Target, a DUF104 domain-containing protein from Candidatus Thermoplasmatota: MLELRGIRKGIEVLVRNPDAPHQPARRAVVIRTYPSPSRWCVVRFESGDYAQVEEDQVTTMFEEYRKGRD

Starting antibody Fv: VH: EVQLVESGGGLVQPGGSLKLSCAASGFTFSSYWMNWVRQAPGKGLEWVARINTKSRRYDTYYADSVKDRFTISRDDSKNTAYLQMNNLKTEDTAVYYCARQEITETGAIDYWGQGTLVTVSS VL: QTVVTQEPSLTVSPGGTVTLTCGSSTGAIDDDGEVNWVQQKPGQAPRGLIGSTSNRVSGTPARFSGSLLGGKAALTLSGVQPEDEAEYYCLLEYNGDLVFGGGTKLTVL

A model of the two together, with the target as the first chain:
């Protein structure tokens, strides 16, 4: 579930683009979540664009911080 | 001026089929989720189906009451949503509305068409 | 399976305040709830008022506000006008399934 990772409305996340996997992840805010079997959410990028993204495209700032400590 | 115009309703016998159309104008149709909602005479609203955008591979969702009998689809090049209704039952008698849904913080089902009447009767 | 319950009817005087509620049979509606409020006047197509529990659709008068209240969704009208006489539906989204409430007929007298 998205909520078990702390993915919910209002949090900042990093979003990767699976069609351009070598590009850096983009900062976005989660605006809506959909906990179905293929869990996904709607995000808004700093640019003002919206995207509908899969759970595995999203990294929370907490998860990013933990990667840096390893 | 956002406009949604439903068509294709009519009188059909139980077990029959109809295909409804929803012609959209005044907005970027391909950027919105589309819903069908029905209203039986003198009754409340009942959600029927939703279709997502191309970026979500046009994922579809259905009410249990219509699952496996109704198919929602869209053609973004024609700014049109469709509802294929098969094996119609008398309880499917209703005015059928199409309505768009925003993919923003609001996420509202904001604009609705005028509806098209489907009557299923012997 | 999911039943969404609304007051069947409510009456309010012009200028008054009224709160319509929307409850789910599956339990309390939480902060992640995707609640829409829809207005339908007699003989007309519905129109959206509020999405995502509290966000007004462009053009929705400021007297309409949405919230969560005691585990239910609530639509509060402050300073009710005669033209607010209508039927109001809440729509609750769970796991991609959308369920309308039975509707509240608001009478302004």
């Amino acid at each position: 579930m998205l909520e078990l990772r702390g993915i919910r409305k209002g949090i900042e996340v990093l979003v990767r683009n699976p069609d351009a996997p070598h590009q850096p992840a983009r900062r976005a805010v989660v605006i809506r979540t959909y906990p179905s079997p293929s869990r996904w959410c709607v995000v808004r990028f700093e640019s003002g664009d919206y995207a509908q993204v899969e759970e595995d495209q999203v990294t929370t700032m907490f998860e990013e911080y933990r990667k840096g400590r390893d | 001026e956002v406009q949604l115009v439903e068509s294709g309703g009519g009188l059909v016998q139980p077990g029959g089929s109809l295909k409804l159309s929803c012609a959209a104008s005044g907005f970027t149709f391909s950027s919105y989720w589309m819903n069908w909602v029905r209203q039986a005479p003198g009754k409340g609203l009942e959600w029927v189906a939703r279709i997502n955008t191309k970026s979500r591979r046009y994922d579809t969702y259905y009410a249990d009451s219509v699952k496996d009998r109704f198919t929602i689809s869209r053609d973004d090049s024609k700014n049109t949503a469709y509802l294929q209704m098969n094996n119609l039952k008398t309880e499917d008698t209703a005015v059928y509305y199409c309505a768009r849904q925003e993919i923003t913080e609001t996420g509202a089902i904001d604009y609705w068409g005028q509806g098209t009447l489907v009557t299923v009767s012997s | 399976q999911t039943v969404v319950t609304q007051e069947p009817s409510l009456t309010v005087s012009p200028g008054g305040t009224v709160t319509l509620t929307c409850g789910s049979s599956t339990g309390a509606i939480d902060d992640d709830g995707e609640v829409n409020w829809v207005q339908q006047k007699p003989g007309q197509a519905p129109r959206g008022l509020i999405g995502s529990t509290s966000n007004r659709v462009s053009g929705t008068p400021a007297r309409f506000s949405g919230s969560l209240l005691g585990g239910k969704a609530a639509l509060t009208l402050s300073g009710v006008q005669p033209e607010d006489e209508a039927e109001y539906y809440c729509l609750l989204e769970y796991n991609g399934d959308l369920v309308f409430g039975g509707g509240t007929k608001l009478t302004v007298l």

The site spans target strands carrying Ile31, Arg32, Tyr34, Trp40, Val42, Arg44, Tyr50, Gln52 and Glu54, along with loop residues Lys9 and Pro35 through Ser38. Antibody residues are marked VH or VL, and numbering is sequential along each chain.

All structures and binding effects here are computed, not measured. Each variant is built from and compared with the baseline, the best design so far.

## Variant 1: VH 56 and 106

Changing VH Arg56 to Gln and VH Thr106 to Val sharply lowers predicted affinity. The arginine lies against target Trp40 and Gln52 and forms a salt bridge with Glu54, while the threonine only grazes Arg32. The variant has no reliable pose. The lost charge is a plausible cause, but the changes are not separated here.

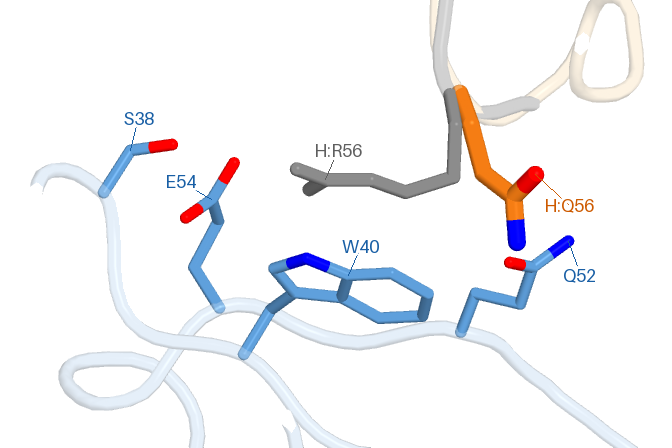
VH Arg56 (gray) to Gln (orange), overlaid on the baseline pose, with target Trp40, Gln52 and Glu54 (blue). In every panel, a dashed line is a polar contact in that particular model; only those that persist from model to model count as bonds in the text.

## Variant 2: VH 103 and VL 28

With VH Ile103 to Phe and VL Ala28 to Glu, the predicted effect is strongly negative. The isoleucine rests on target Val42 and Gln52, whereas the alanine has no stable contact. A phenyl ring may be too bulky, though two changes and an uncertain pose leave the cause open.

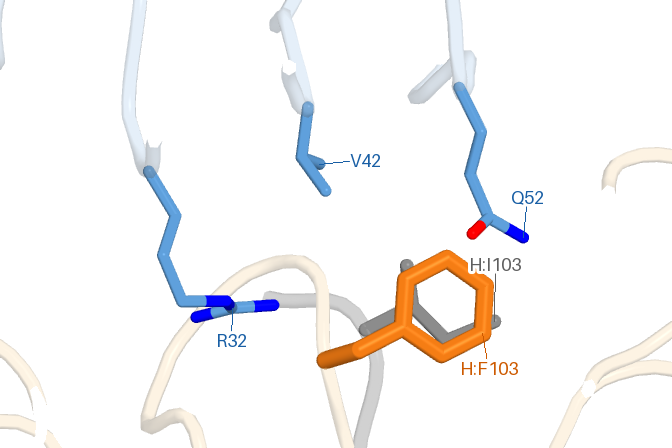
VH Ile103 to Phe, overlaid on the baseline pose, with target Arg32, Val42 and Gln52.

## Variant 3: VL 96

Changing VL Gly96 to Thr raises predicted affinity, and the change is kept. Unlike glycine, threonine brushes target Ser38. Nearby, VL Asn95 gains a hydrogen bond to the target Ser36 backbone, and VL Glu93 a salt bridge to target Arg32. Threonine may steady CDR-L3 enough to outweigh polar contacts lost by VH Arg57 and VH Thr104.

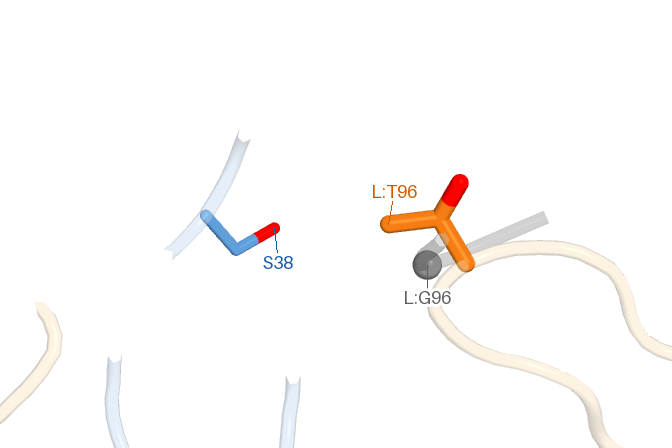
VL Gly96 to Thr, with target Ser38.

## Variant 4: VL 34

VL Glu34 to Ile has a negative predicted effect. Isoleucine still leans on target Arg32 but cannot make glutamate's salt bridges to Lys9 and Arg32. VL Glu93 also loses its bridge. Packing alone seems insufficient at this basic patch.

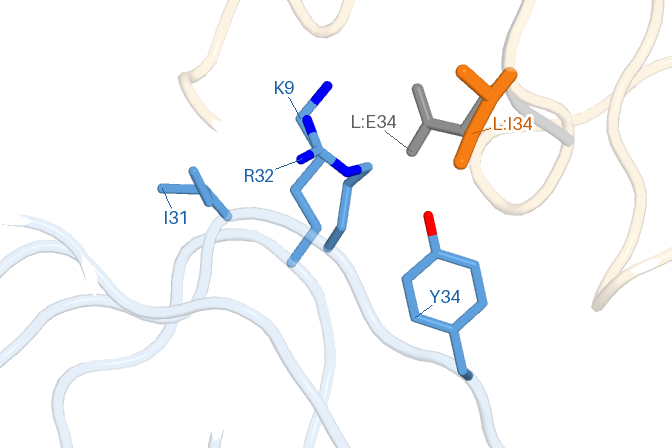
VL Glu34 to Ile, with target Lys9 and Arg32.

## Variant 5: VH 56

With VH Arg56 to Gln alone, predicted affinity falls steeply. No dependable pose emerges, so this change is damaging even without its partner from variant 1. Glutamine is shorter and neutral, and probably cannot replace the pairing with target Glu54.

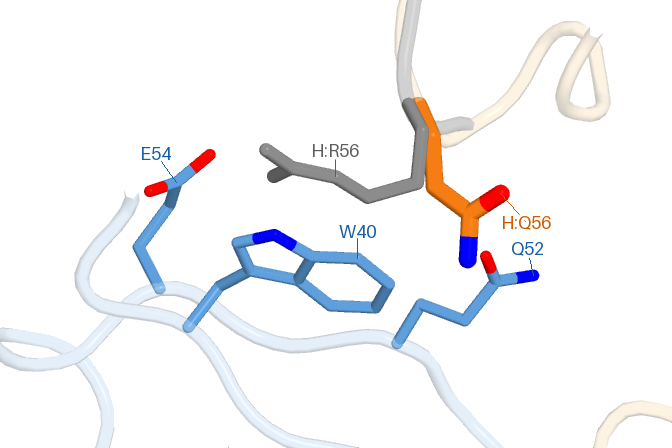
VH Arg56 to Gln, overlaid on the baseline pose, with target Trp40, Gln52 and Glu54.

## Variant 6: VH 50

The predicted effect of VH Arg50 to Lys is positive, and it joins the baseline. The arginine sits near target Arg32, bringing like charges together, while lysine makes no lasting contact here. Since both are positive, any relief from repulsion probably comes from where the charge sits.

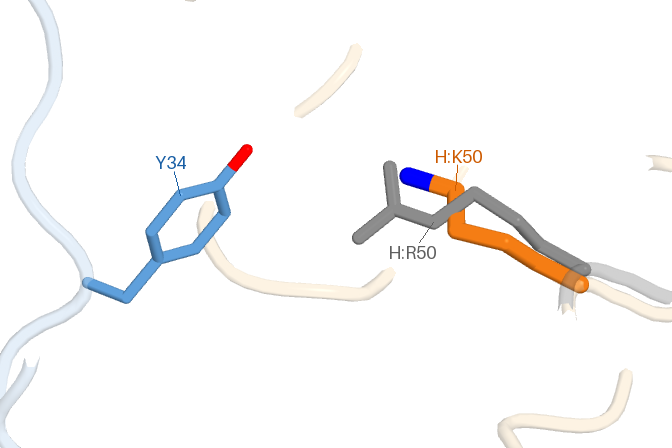
VH Arg50 to Lys, with target Tyr34.

## Variant 7: VH 52

Changing VH Asn52 to Thr causes a large fall in predicted affinity. The hydrogen bond to target Gln52 disappears, and VH Trp33 loses its packing against target Arg32 and Val42. Asparagine may both engage the target and position that tryptophan.

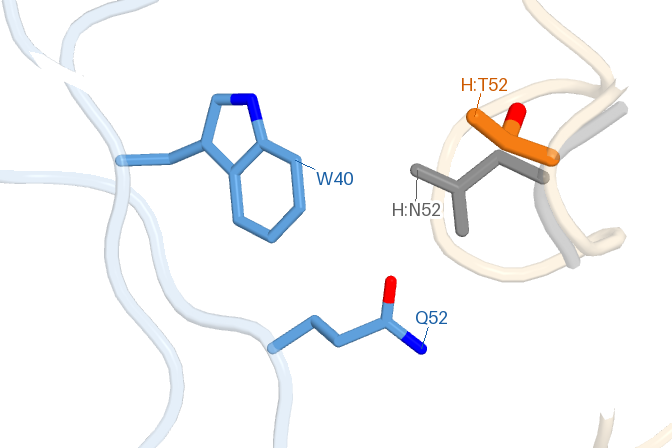
VH Asn52 to Thr, with target Trp40 and Gln52.

## Variant 8: VH 56 and 105

Together, VH Arg56 to Asn and VH Glu105 to Asp greatly lower predicted affinity. The glutamate packs against target Ile31, Arg44 and Tyr50, with a salt bridge to Arg44 and a hydrogen bond to Tyr50. Aspartate keeps the charge with less reach, while asparagine removes the charge facing target Glu54. The pose is unresolved, and either change could be responsible.

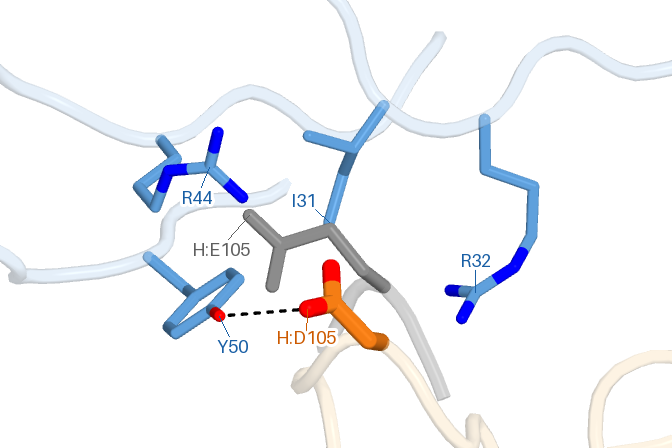
VH Glu105 to Asp, with target Ile31, Arg44 and Tyr50.

## Variant 9: VH 103

For VH Ile103 to Glu, the predicted effect is strongly negative. The variant cannot be placed with confidence. Isoleucine covers hydrophobic target Val42, where a carboxylate would likely shed water without adequate compensation.

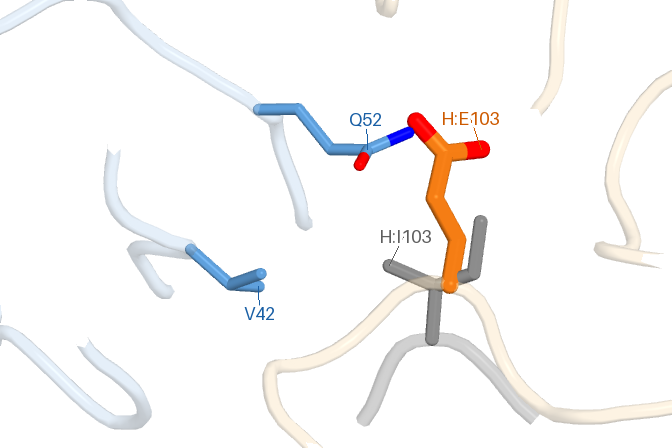
VH Ile103 to Glu, overlaid on the baseline pose, with target Val42 and Gln52.

## Variant 10: VH 104 and VL 33

With VH Thr104 to Asn and VL Gly33 to Trp, predicted affinity rises, and both are carried forward. Asparagine rests on target Tyr50 as threonine does, and tryptophan adds a glancing contact with Lys9. VH Lys50 now approaches the like-charged target Arg32. These contacts do not clearly explain the gain, and neither change can be credited alone.

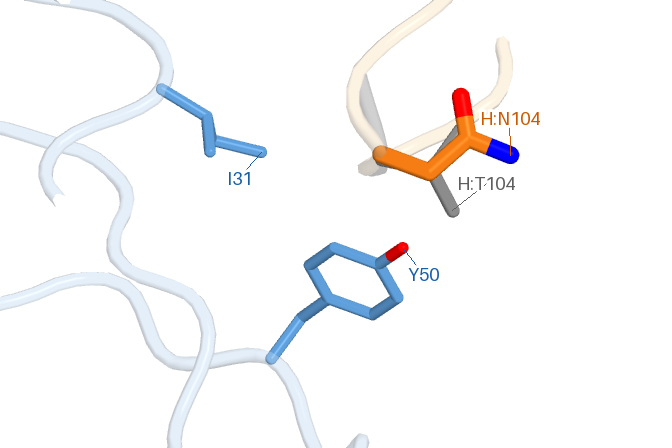
VH Thr104 to Asn, with target Ile31 and Tyr50.

## Variant 11: VL 32

VL Asp32 to Ala leaves predicted affinity about level and is not kept. Neither side chain consistently touches the target, which fits the outcome, although VH Ile103 loses its packing against target Val42.

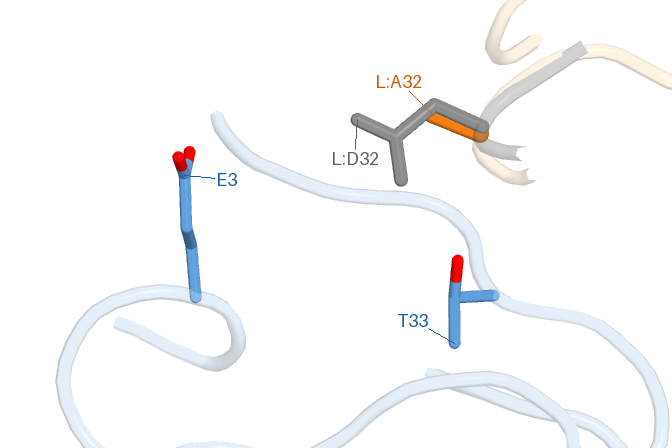
VL Asp32 to Ala, with target Glu3 and Thr33.

## Variant 12: VL 52

The predicted effect of VL Ser52 to Thr is roughly neutral, so the baseline stands. Serine skims target Lys9 and Arg32, and threonine only Lys9. A new backbone hydrogen bond between VL Asp31 and target Lys9 brings no evident benefit.

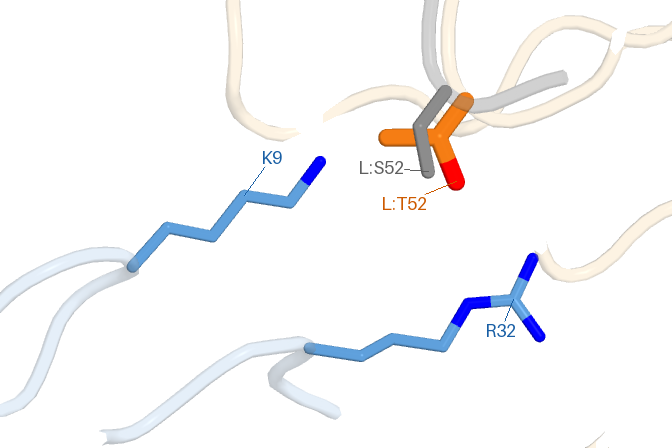
VL Ser52 to Thr, with target Lys9 and Arg32.

## Variant 13: VH 33 and 52

Combining VH Trp33 to Asn with VH Asn52 to Tyr sharply lowers predicted affinity. Tryptophan spans target Arg32, Trp40, Val42 and Gln52, while its replacement hardly reaches Gln52. The tyrosine meets target Tyr34 but forfeits the hydrogen bond to Gln52. The antibody shifts and VH Arg56 loses its salt bridge, suggesting that the new ring cannot stand in for the old.

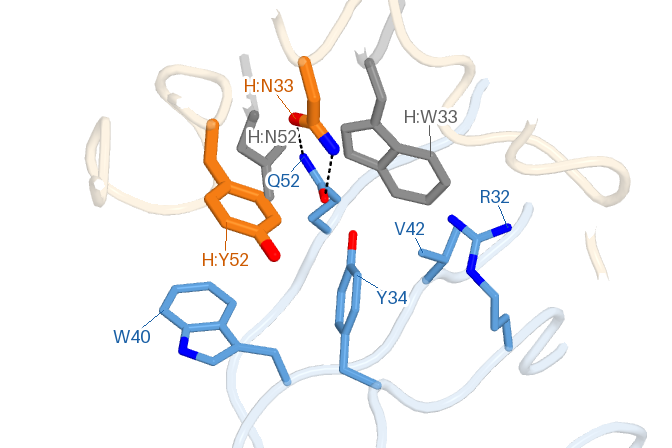
VH Trp33 to Asn and VH Asn52 to Tyr, with target Tyr34, Trp40, Val42 and Gln52.

## Variant 14: VH 33

VH Trp33 to Gln has a large negative predicted effect. Glutamine preserves the hydrogen bond to target Gln52 but loses the broad packing, which points to the indole's surface as the important feature.

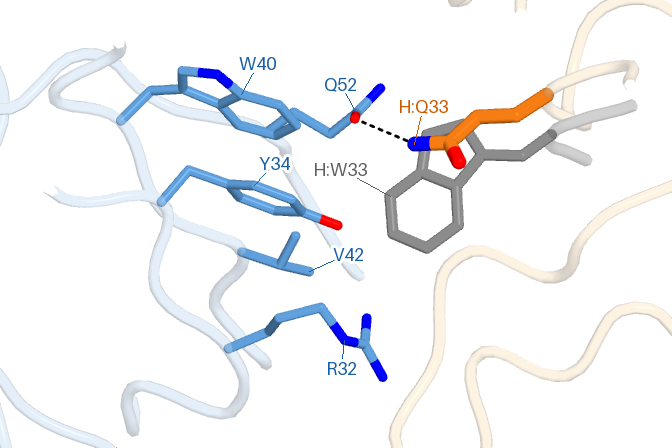
VH Trp33 to Gln, with target Arg32, Trp40, Val42 and Gln52.

## Variant 15: VH 105

On changing VH Glu105 to Trp, predicted affinity falls far below the baseline. No trustworthy pose results. Tryptophan cannot form glutamate's salt bridge with target Arg44 and may crowd Ile31 and Tyr50.

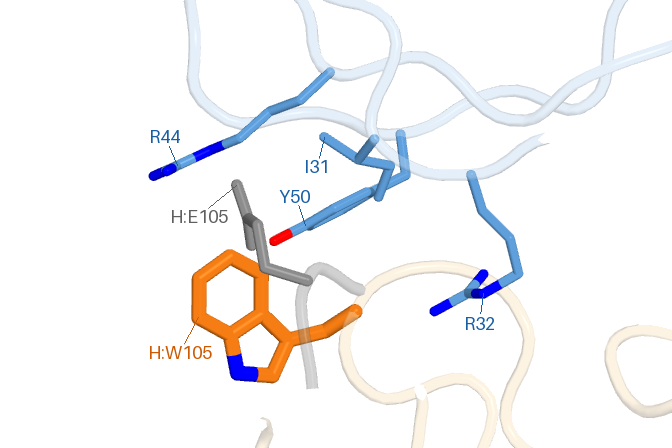
VH Glu105 to Trp, with target Ile31, Arg44 and Tyr50.

## Variant 16: VH 56

VH Arg56 to Ala brings a steep fall in predicted affinity. Packing against target Trp40 and the bridge to Glu54 vanish, leaving a faint touch on Gln52. Every replacement tried here is shorter and neutral, so reach and charge may both matter.

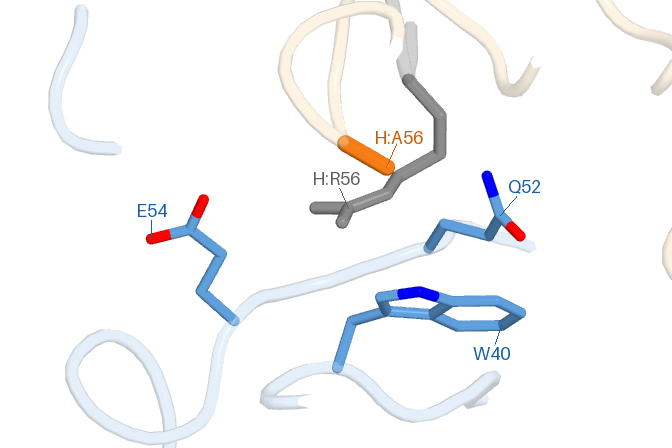
VH Arg56 to Ala, with target Trp40, Gln52 and Glu54.

## Variant 17: VL 95

With VL Asn95 to Leu, predicted affinity falls. Leucine retains contact with target Pro35 but loses the hydrogen bonds to Ser38 and to the backbone of Pro35 and Ser36. The side chains are similar in size, so this loop seems to favor the amide.

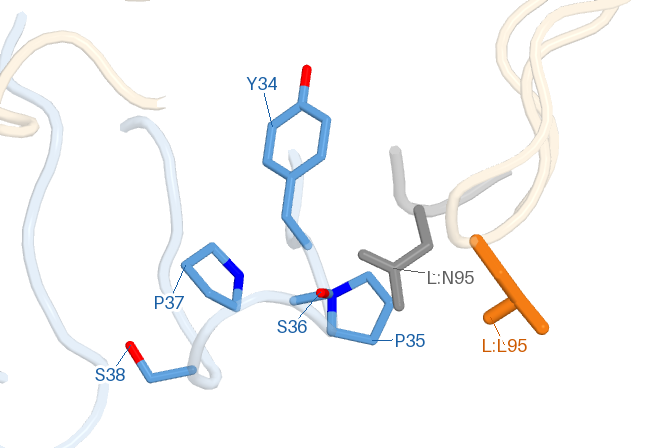
VL Asn95 to Leu, with target Pro35, Ser36 and Ser38.

## What the predictions favor

The best design is variant 10, with predicted affinity far above the start and a confidently modelled interface. It carries VH Arg50 to Lys, VH Thr104 to Asn, VL Gly33 to Trp and VL Gly96 to Thr.

Final sequence: VH: EVQLVESGGGLVQPGGSLKLSCAASGFTFSSYWMNWVRQAPGKGLEWVAKINTKSRRYDTYYADSVKDRFTISRDDSKNTAYLQMNNLKTEDTAVYYCARQEINETGAIDYWGQGTLVTVSS VL: QTVVTQEPSLTVSPGGTVTLTCGSSTGAIDDDWEVNWVQQKPGQAPRGLIGSTSNRVSGTPARFSGSLLGGKAALTLSGVQPEDEAEYYCLLEYNTDLVFGGGTKLTVL

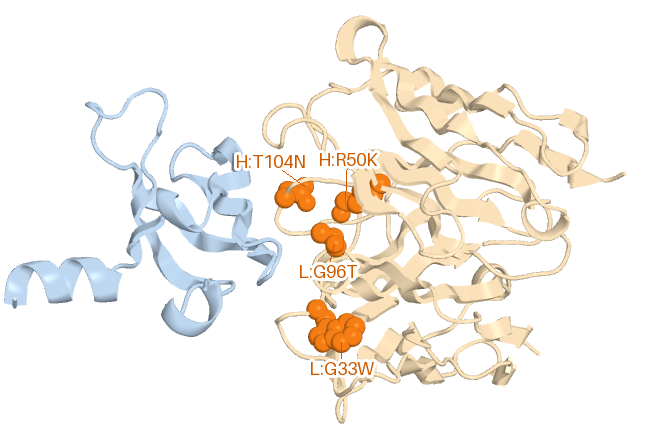
The final complex, with the target pale blue, the antibody pale orange and the changed side chains as orange spheres.

On the target's strands, the predictions favor a broad aromatic, VH Trp33, and a branched aliphatic, VH Ile103, over target Val42, with the amide of VH Asn52 bonding to target Gln52. Around this core they favor long side chains of complementary charge: VH Arg56 for target Glu54, VH Glu105 for target Arg44, and VL Glu34 for target Lys9 and Arg32.

At the target's Pro35 to Ser38 loop, they favor hydrogen bonding by VL Asn95, with threonine rather than glycine at VL 96. Lysine is preferred to arginine at VH 50, while VH Asn104 and VL Trp33 are supported only as a pair. VL 32 and VL 52 tolerate the changes tried.

The predictions argue against shrinking the central aromatic, burying charge against target Val42, removing salt-bridging charges, or replacing amides that hydrogen-bond to the target.